Sequence changes in a minibinder modelled against an alpha/beta hydrolase

The target is an alpha/beta hydrolase with the sequence: MLNEGETSMFTSITYLQSGNEKQQKIYDVLNSLNIMEDLALYNPVLCGTIPIRIDTPQSDLDIVMEVYNFDVFEQEMRSLYGSYGGFNIKKKKIKGTESIKVNFEFEGFEFELFAQPKPVRNQNAYRHMIVEHMLLMQHPHIREEVIRLKEQGLKTEPAFAQVLNIDGDPYEELILLGQEMKLW

The starting minibinder has the sequence: QKEEIEEELEEVAEELSEEERLNVFEAFFFYADFMEQGEEEIAFEYGANFMQSMTDKQKEMFLLLIALDALQ

Co-folded model of the target and the binder:
Amino acid sequence: MLNEGETSMFTSITYLQSGNEKQQKIYDVLNSLNIMEDLALYNPVLCGTIPIRIDTPQSDLDIVMEVYNFDVFEQEMRSLYGSYGGFNIKKKKIKGTESIKVNFEFEGFEFELFAQPKPVRNQNAYRHMIVEHMLLMQHPHIREEVIRLKEQGLKTEPAFAQVLNIDGDPYEELILLGQEMKLW
Amino acid sequence: QKEEIEEELEEVAEELSEEERLNVFEAFFFYADFMEQGEEEIAFEYGANFMQSMTDKQKEMFLLLIALDALQ
Repeated sequence: MLNEGETSMFTSITYLQSGNEKQQKIYDVLNSLNIMEDLALYNPVLCGTIPIRIDTPQSDLDIVMEVYNFDVFEQEMRSLYGSYGGFNIKKKKIKGTESIKVNFEFEGFEFELFAQPKPVRNQNAYRHMIVEHMLLMQHPHIREEVIRLKEQGLKTEPAFAQVLNIDGDPYEELILLGQEMKLW
Repeated sequence: QKEEIEEELEEVAEELSEEERLNVFEAFFFYADFMEQGEEEIAFEYGANFMQSMTDKQKEMFLLLIALDALQ
């Protein structure tokens, strides 16, 4: 069983219900799948751009999880989501860590389920989201520019790096910045 | 003033574990985001609910973060 003290407040999606129109739609979509409940044992966290309101029309629904038995997880993913359009599972190592990615389409949204054998709070997707949110709070008005750059084709982390003049690898530099902010 | 709040925040944060700080930051995340959206009543409801699960030191950190945000 997962340690309750490591559970993110983002495992609850109820905040989406009180959010903007797209967040409210996504709340309904996630409930239609019963996805957060069906995946509860994996500590699912909705990450990415929707929770921090920098999404574009092309943005995925990213759900990040803590999984240790990839064979059991894969069987469950095929059972739950295998009949949906675009269903695909890929396993790979990312910087030495075994990872599994599941994609499918539902109700006009692209889902990306991502799992690694470690707590979600220690995964880059969560950490990037938290740092990016803090940056949005600390720098009024950068939200529009970040969205504009993403609409022009930049990924999220490069867009933040460009707006804030951060040199180096955006994905690594944002993690270091979170460390400087005492987030981890 | 702002500098004094920032100094006190650093001192309080040093007394908390990483997990305790992240719980406070996540709570602040929701509070501040609803405030930015102009949803003050919802922001206050989230803040009050989050504080029920916080230690006194965590509440101190949370309120300092709120004070800094208000000075922007």

All structures are computed, and every effect on binding is inferred from those models rather than measured.

The first mutant carries Q37N and is predicted to perform far worse against the target than the starting sequence, which serves as the working design. In the binder's second helix, Gln37 lies against target Arg53. The shorter Asn hydrogen-bonds to Arg53 and the Ser18 backbone and touches Gly19, but binder Phe29 and Asp33 lose contacts with target His133, and Ala32 leaves target Met137. The new bonds may come at the cost of the fit nearby.

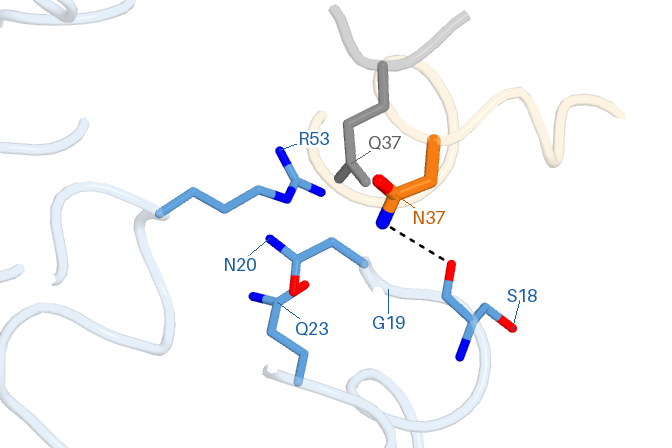
Q37N near target Ser18, Gly19 and Arg53, with the old side chain in gray, the new one in orange and target residues in blue. Only one of the repeated predictions is pictured each time, with dashes for its possible hydrogen bonds; some don't hold up in repeat predictions, and the text doesn't count them.

For the binder carrying F28Y and D33R, both in the second helix, the predicted association is strongly disfavored relative to the working design. Tyr28 keeps the contact that Phe made with target Met134. Asp33 forms salt bridges with target Arg53 and Arg143, whereas Arg33 turns to target Tyr15 and Gln23. Placing a positive charge near the target's arginines is a plausible cause, although the changes are not tested separately.

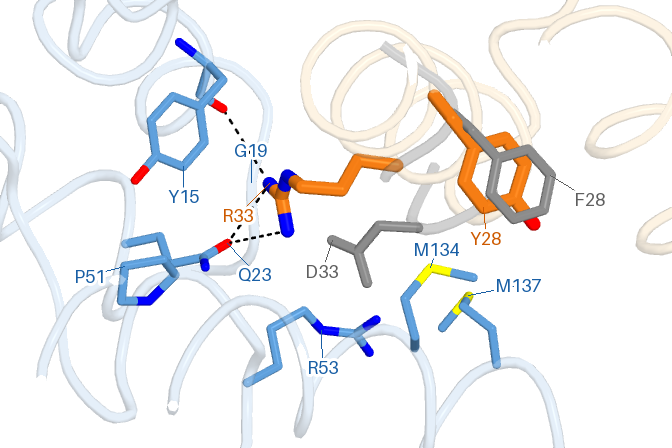
F28Y and D33R, with target Tyr15, Gln23, Arg53 and Met134.

The mutant combining F28Y with S53G is predicted to be about as good a binder as the working design, which stays unchanged. Tyr28 rests against target Met134 and Met137. In the third helix, binder Ser53 has no consistent partner, while Gly53 makes a backbone hydrogen bond to target Asn3. Binder Tyr46 loses its hydrogen bond to target Tyr15. Tyr28 seems tolerable here, which points to D33R as the likelier problem in the previous mutant.

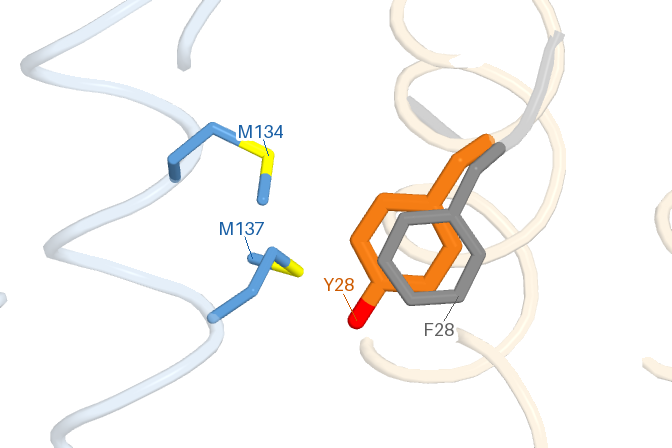
F28Y beside target Met134 and Met137.

With R21I and E36R, the mutant performs far worse than the working design in the prediction. In the second helix, Arg21 hydrogen-bonds to the backbone of target Lys182, and Glu36 pairs with target Arg53 and Arg143. The mutant docks differently, with Ile21 lacking a regular partner and Arg36 only grazing target Thr7. Either the lost hydrogen-bond donor or the reversed charge could unsettle the original arrangement.

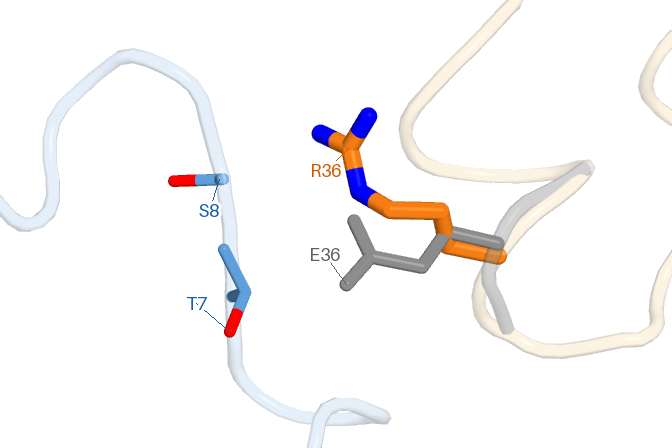
E36R near target Thr7 and Ser8, with the old binder superimposed on the new pose.

For the binder carrying A32L, the modelled association is disfavored relative to the working design. Both Ala and Leu at this second-helix position touch target Met137. With Leu, however, binder Phe25, Glu26 and Ala27 lose contacts with target Met134, Ser8 and Met9, respectively, despite gains for binder Leu22 and Asn23. The larger side chain may nudge the helix out of its seat.

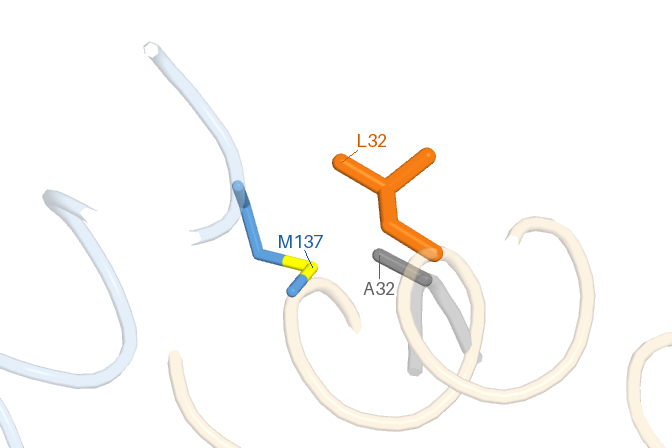
A32L beside target Met137.

The F29H mutant is predicted to be a far worse binder than the working design. Phe29, midway along the second helix, nestles among target Phe10, Ile52, Ile130 and His133. With His, no reliable binding arrangement emerges. A smaller, more polar ring is probably a poor match for this largely hydrophobic pocket.

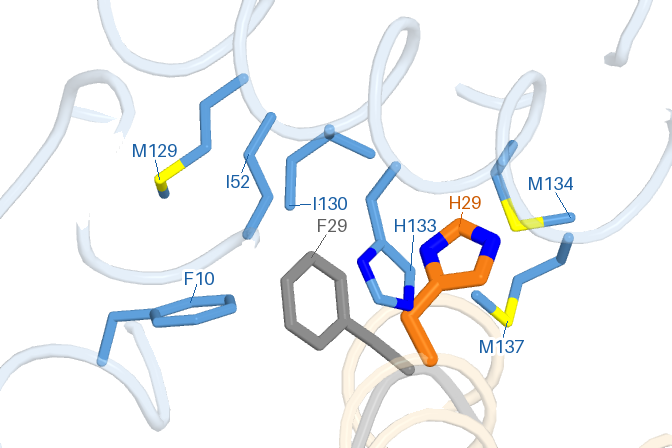
F29H superimposed on the earlier design's pose, among target Phe10, Ile52, Ile130 and His133.

Against the target, the A32P mutant is expected to perform far worse than the working design. Pro32 does not maintain the contact of Ala with target Met137, and binder Phe29 and Asp33 lose contacts with target His133. Proline lacks the amide hydrogen needed within a helix and probably distorts this one. Together with A32L, this suggests that the position suits a small, helix-forming residue.

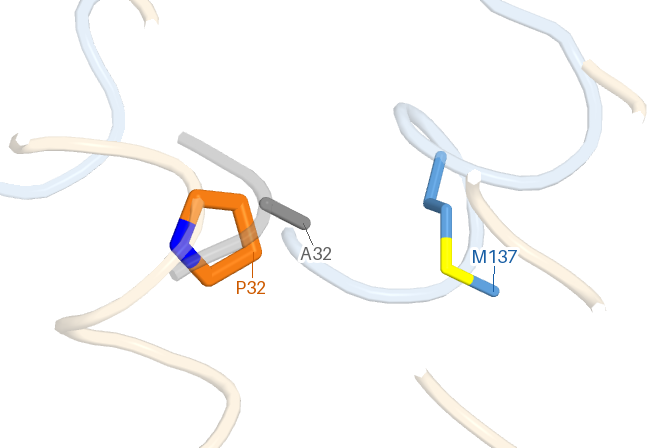
A32P near target Met137.

For the binder carrying F34L, the computed association is much less favorable than for the working design. Phe34, in the second helix, lies against target Tyr15 and Ser18, while Leu keeps no lasting contact. Binder Ala27 also comes away from target Met9. Leucine is hydrophobic too, so the reach and flat face of the ring are likely what matter.

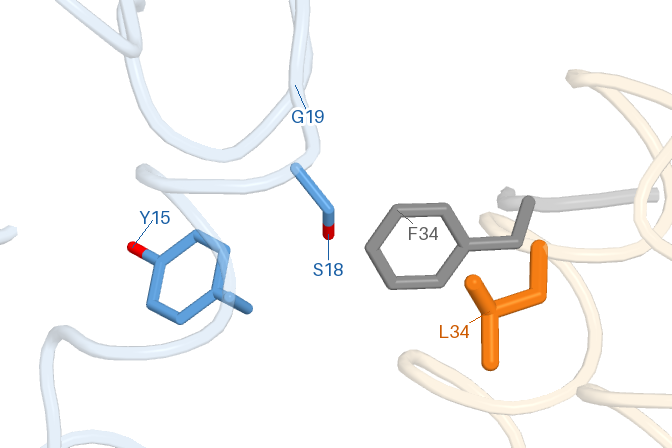
F34L near target Tyr15 and Ser18.

The N23D mutant is predicted to bind about as well as the working design and is not carried forward. In the second helix, the hydrogen bond from Asn23 to target Arg121 becomes a salt bridge. Meanwhile, binder Ile42 leaves target Ser18, and Tyr46 loses its bond to the target Tyr15 backbone. These losses may offset the charge pairing, or the salt bridge may add little to a site that binder Glu26 already engages.

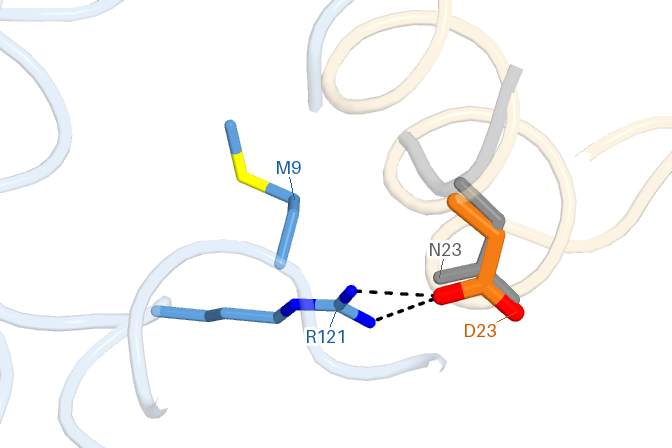
N23D beside target Arg121 and Met9.

With E26R, modelled performance falls far below that of the working design. Glu26, in the second helix, forms a salt bridge with target Arg121, hydrogen-bonds to Ser8, Tyr126 and the Met9 backbone, and lies against Phe10. The Arg mutant yields no trustworthy docked structure. Arginine cannot accept these hydrogen bonds and would face a like charge, which probably explains the result.

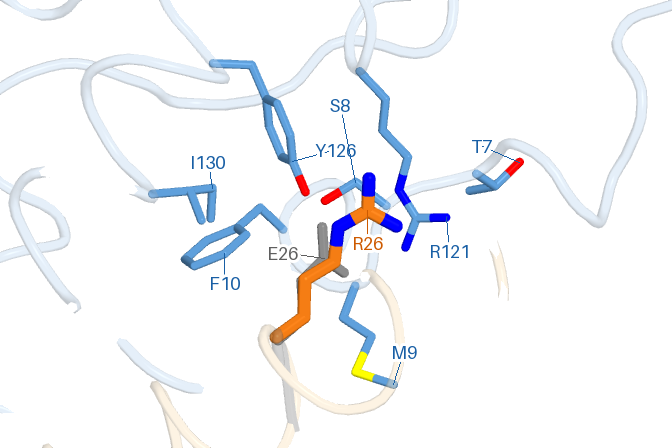
E26R superimposed on the earlier design's pose, with target Ser8, Met9, Phe10, Arg121 and Tyr126.

For the binder carrying F30I and D33T, the predicted association is favored over the working design, and this mutant takes its place. In the second helix, Ile30 retains the contacts of Phe with target Met9, Phe10 and Tyr15. Thr33 gives up the salt bridges of Asp to target Arg53 and Arg143 and settles against Tyr15. Binder Phe28 gains target His133, and Arg21 gains a hydrogen bond to the target Trp184 backbone, though some contacts elsewhere are lost. The compact, branched side chains may fit better around Tyr15, but neither can be credited alone. The Asp33 salt bridges appear dispensable in this combination.

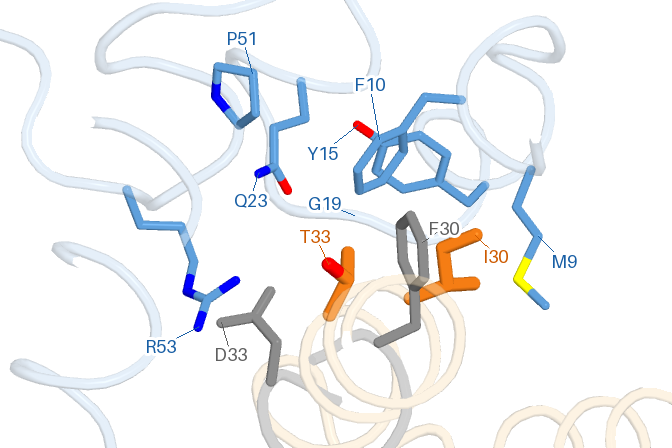
F30I and D33T, with target Met9, Phe10, Tyr15 and Arg53.

The mutant with E26D and L68V is predicted to be a far worse binder than the new working design. It adopts another pose, in which Asp26 abandons the Glu26 site at target Met9, Arg121 and Tyr126 for Arg53, His133 and Met137. In the fourth helix, Val68 loses the contact of Leu with target Met137. Asp keeps the charge but may be too short for the original network, although L68V could also contribute.

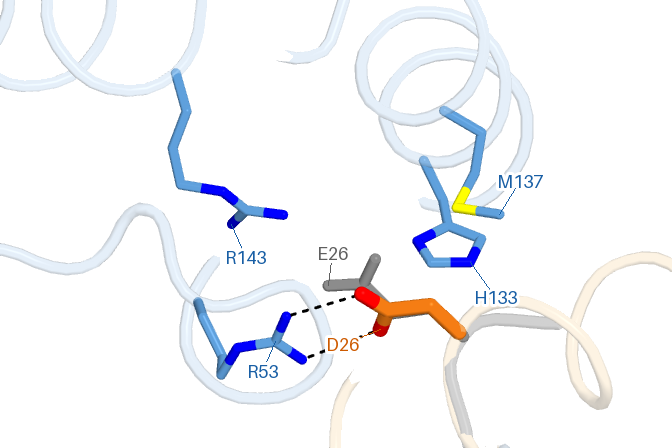
E26D with target Arg53, His133 and Met137, with the old binder superimposed on the new pose.

Against the target, the mutant with E19Q and T33R is computed to perform far worse than the working design. In the second helix, Glu19 only brushes target Arg121, while Thr33 rests against target Tyr15. The mutant has no dependable pose, so its contacts cannot be read. Both mutants containing Arg33 fare badly, suggesting that a long, positive side chain is unsuitable near target Arg53, though each includes another change.

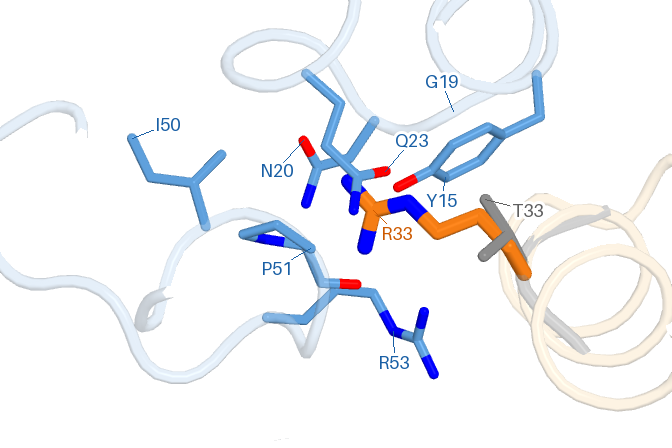
T33R superimposed on the earlier design's pose, near target Tyr15, Gln23 and Arg53.

For the binder carrying E39Q, the predicted association is strongly disfavored relative to the working design. Glu39, in the loop after the second helix, makes only glancing contact with target Ser18, whereas Gln hydrogen-bonds to its backbone. Binder Ala32, Gln37 and Ile42 regain earlier contacts, but Phe29 and Thr33 leave target Tyr15, and Arg21 loses its bond to target Trp184. Weaker packing around Tyr15 may contribute, but the contacts do not readily explain so large a drop.

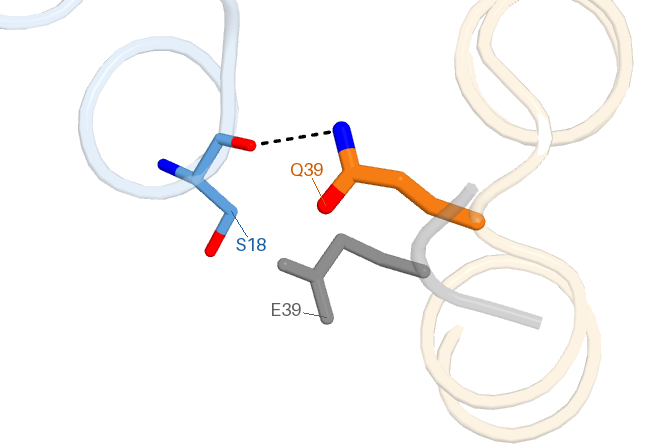
E39Q beside target Ser18.

The A13K mutant is predicted to be a better binder than the working design and replaces it. In the first helix, Ala13 touches target Lys182. Lys13 keeps that contact and adds a hydrogen bond to the backbone of target Met181, while binder Leu22 gains contact with target Trp184. The long side chain probably lets its amine reach a backbone carbonyl that Ala cannot engage, despite the positive Lys182 nearby.

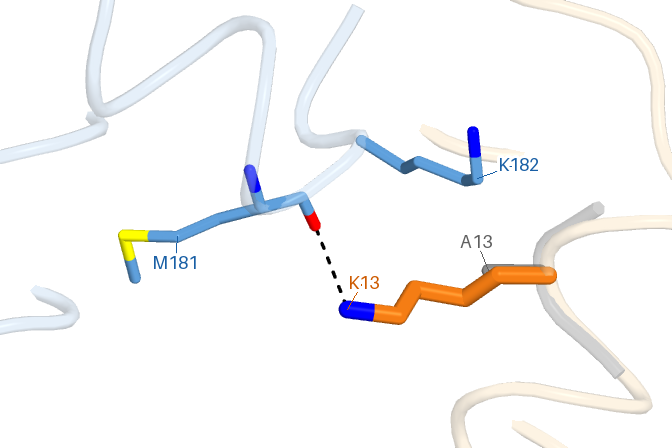
A13K beside target Met181 and Lys182.

The best design overall carries A13K, F30I and D33T. It is predicted to bind far better than the starting sequence, and its interface is modelled with confidence. Its sequence is: QKEEIEEELEEVKEELSEEERLNVFEAFFIYATFMEQGEEEIAFEYGANFMQSMTDKQKEMFLLLIALDALQ

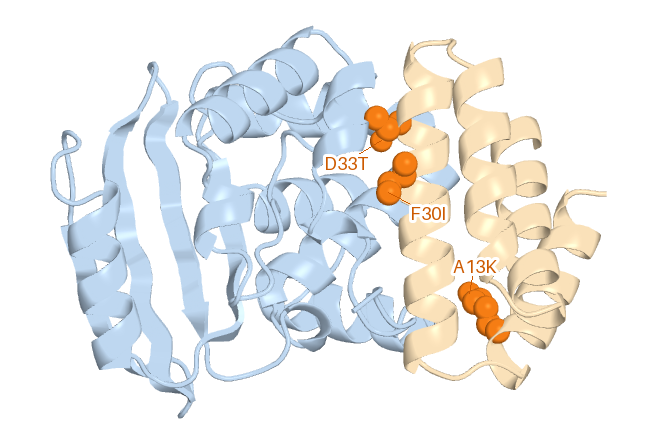
The final complex, with the target in pale blue, the binder in pale orange and side chains that differ from the start as orange spheres.

The predictions favor a binder whose second helix presents a hydrophobic face with a well-placed acidic anchor. Binder position 26 favors Glu, which reaches target Arg121, Tyr126, Ser8 and the Met9 backbone. Position 29 favors Phe in the pocket formed by target Phe10, Ile52 and His133, and position 34 favors Phe against target Tyr15 and Ser18. Ile30 and Thr33 together suit the surface around target Tyr15, while binder Phe25 and Phe28 cover target Met134. Near the target's C-terminus, the models favor long hydrogen-bond donors, binder Lys13 and Arg21, directed at the backbone, alongside salt bridges from binder Glu14 to target Lys182 and from Glu18 to target Arg127.

The models disfavor Arg at binder position 26, His at 29, Leu at 34, and bulk or proline at 32. Arg at 33 or 36 and Asp at 26 also look unfavorable, though each is seen only with another change. Binder Gln37 and Glu39 are best retained, since their replacements gain hydrogen bonds yet are predicted to bind far worse. A new polar contact appears to help only when the surrounding packing is preserved.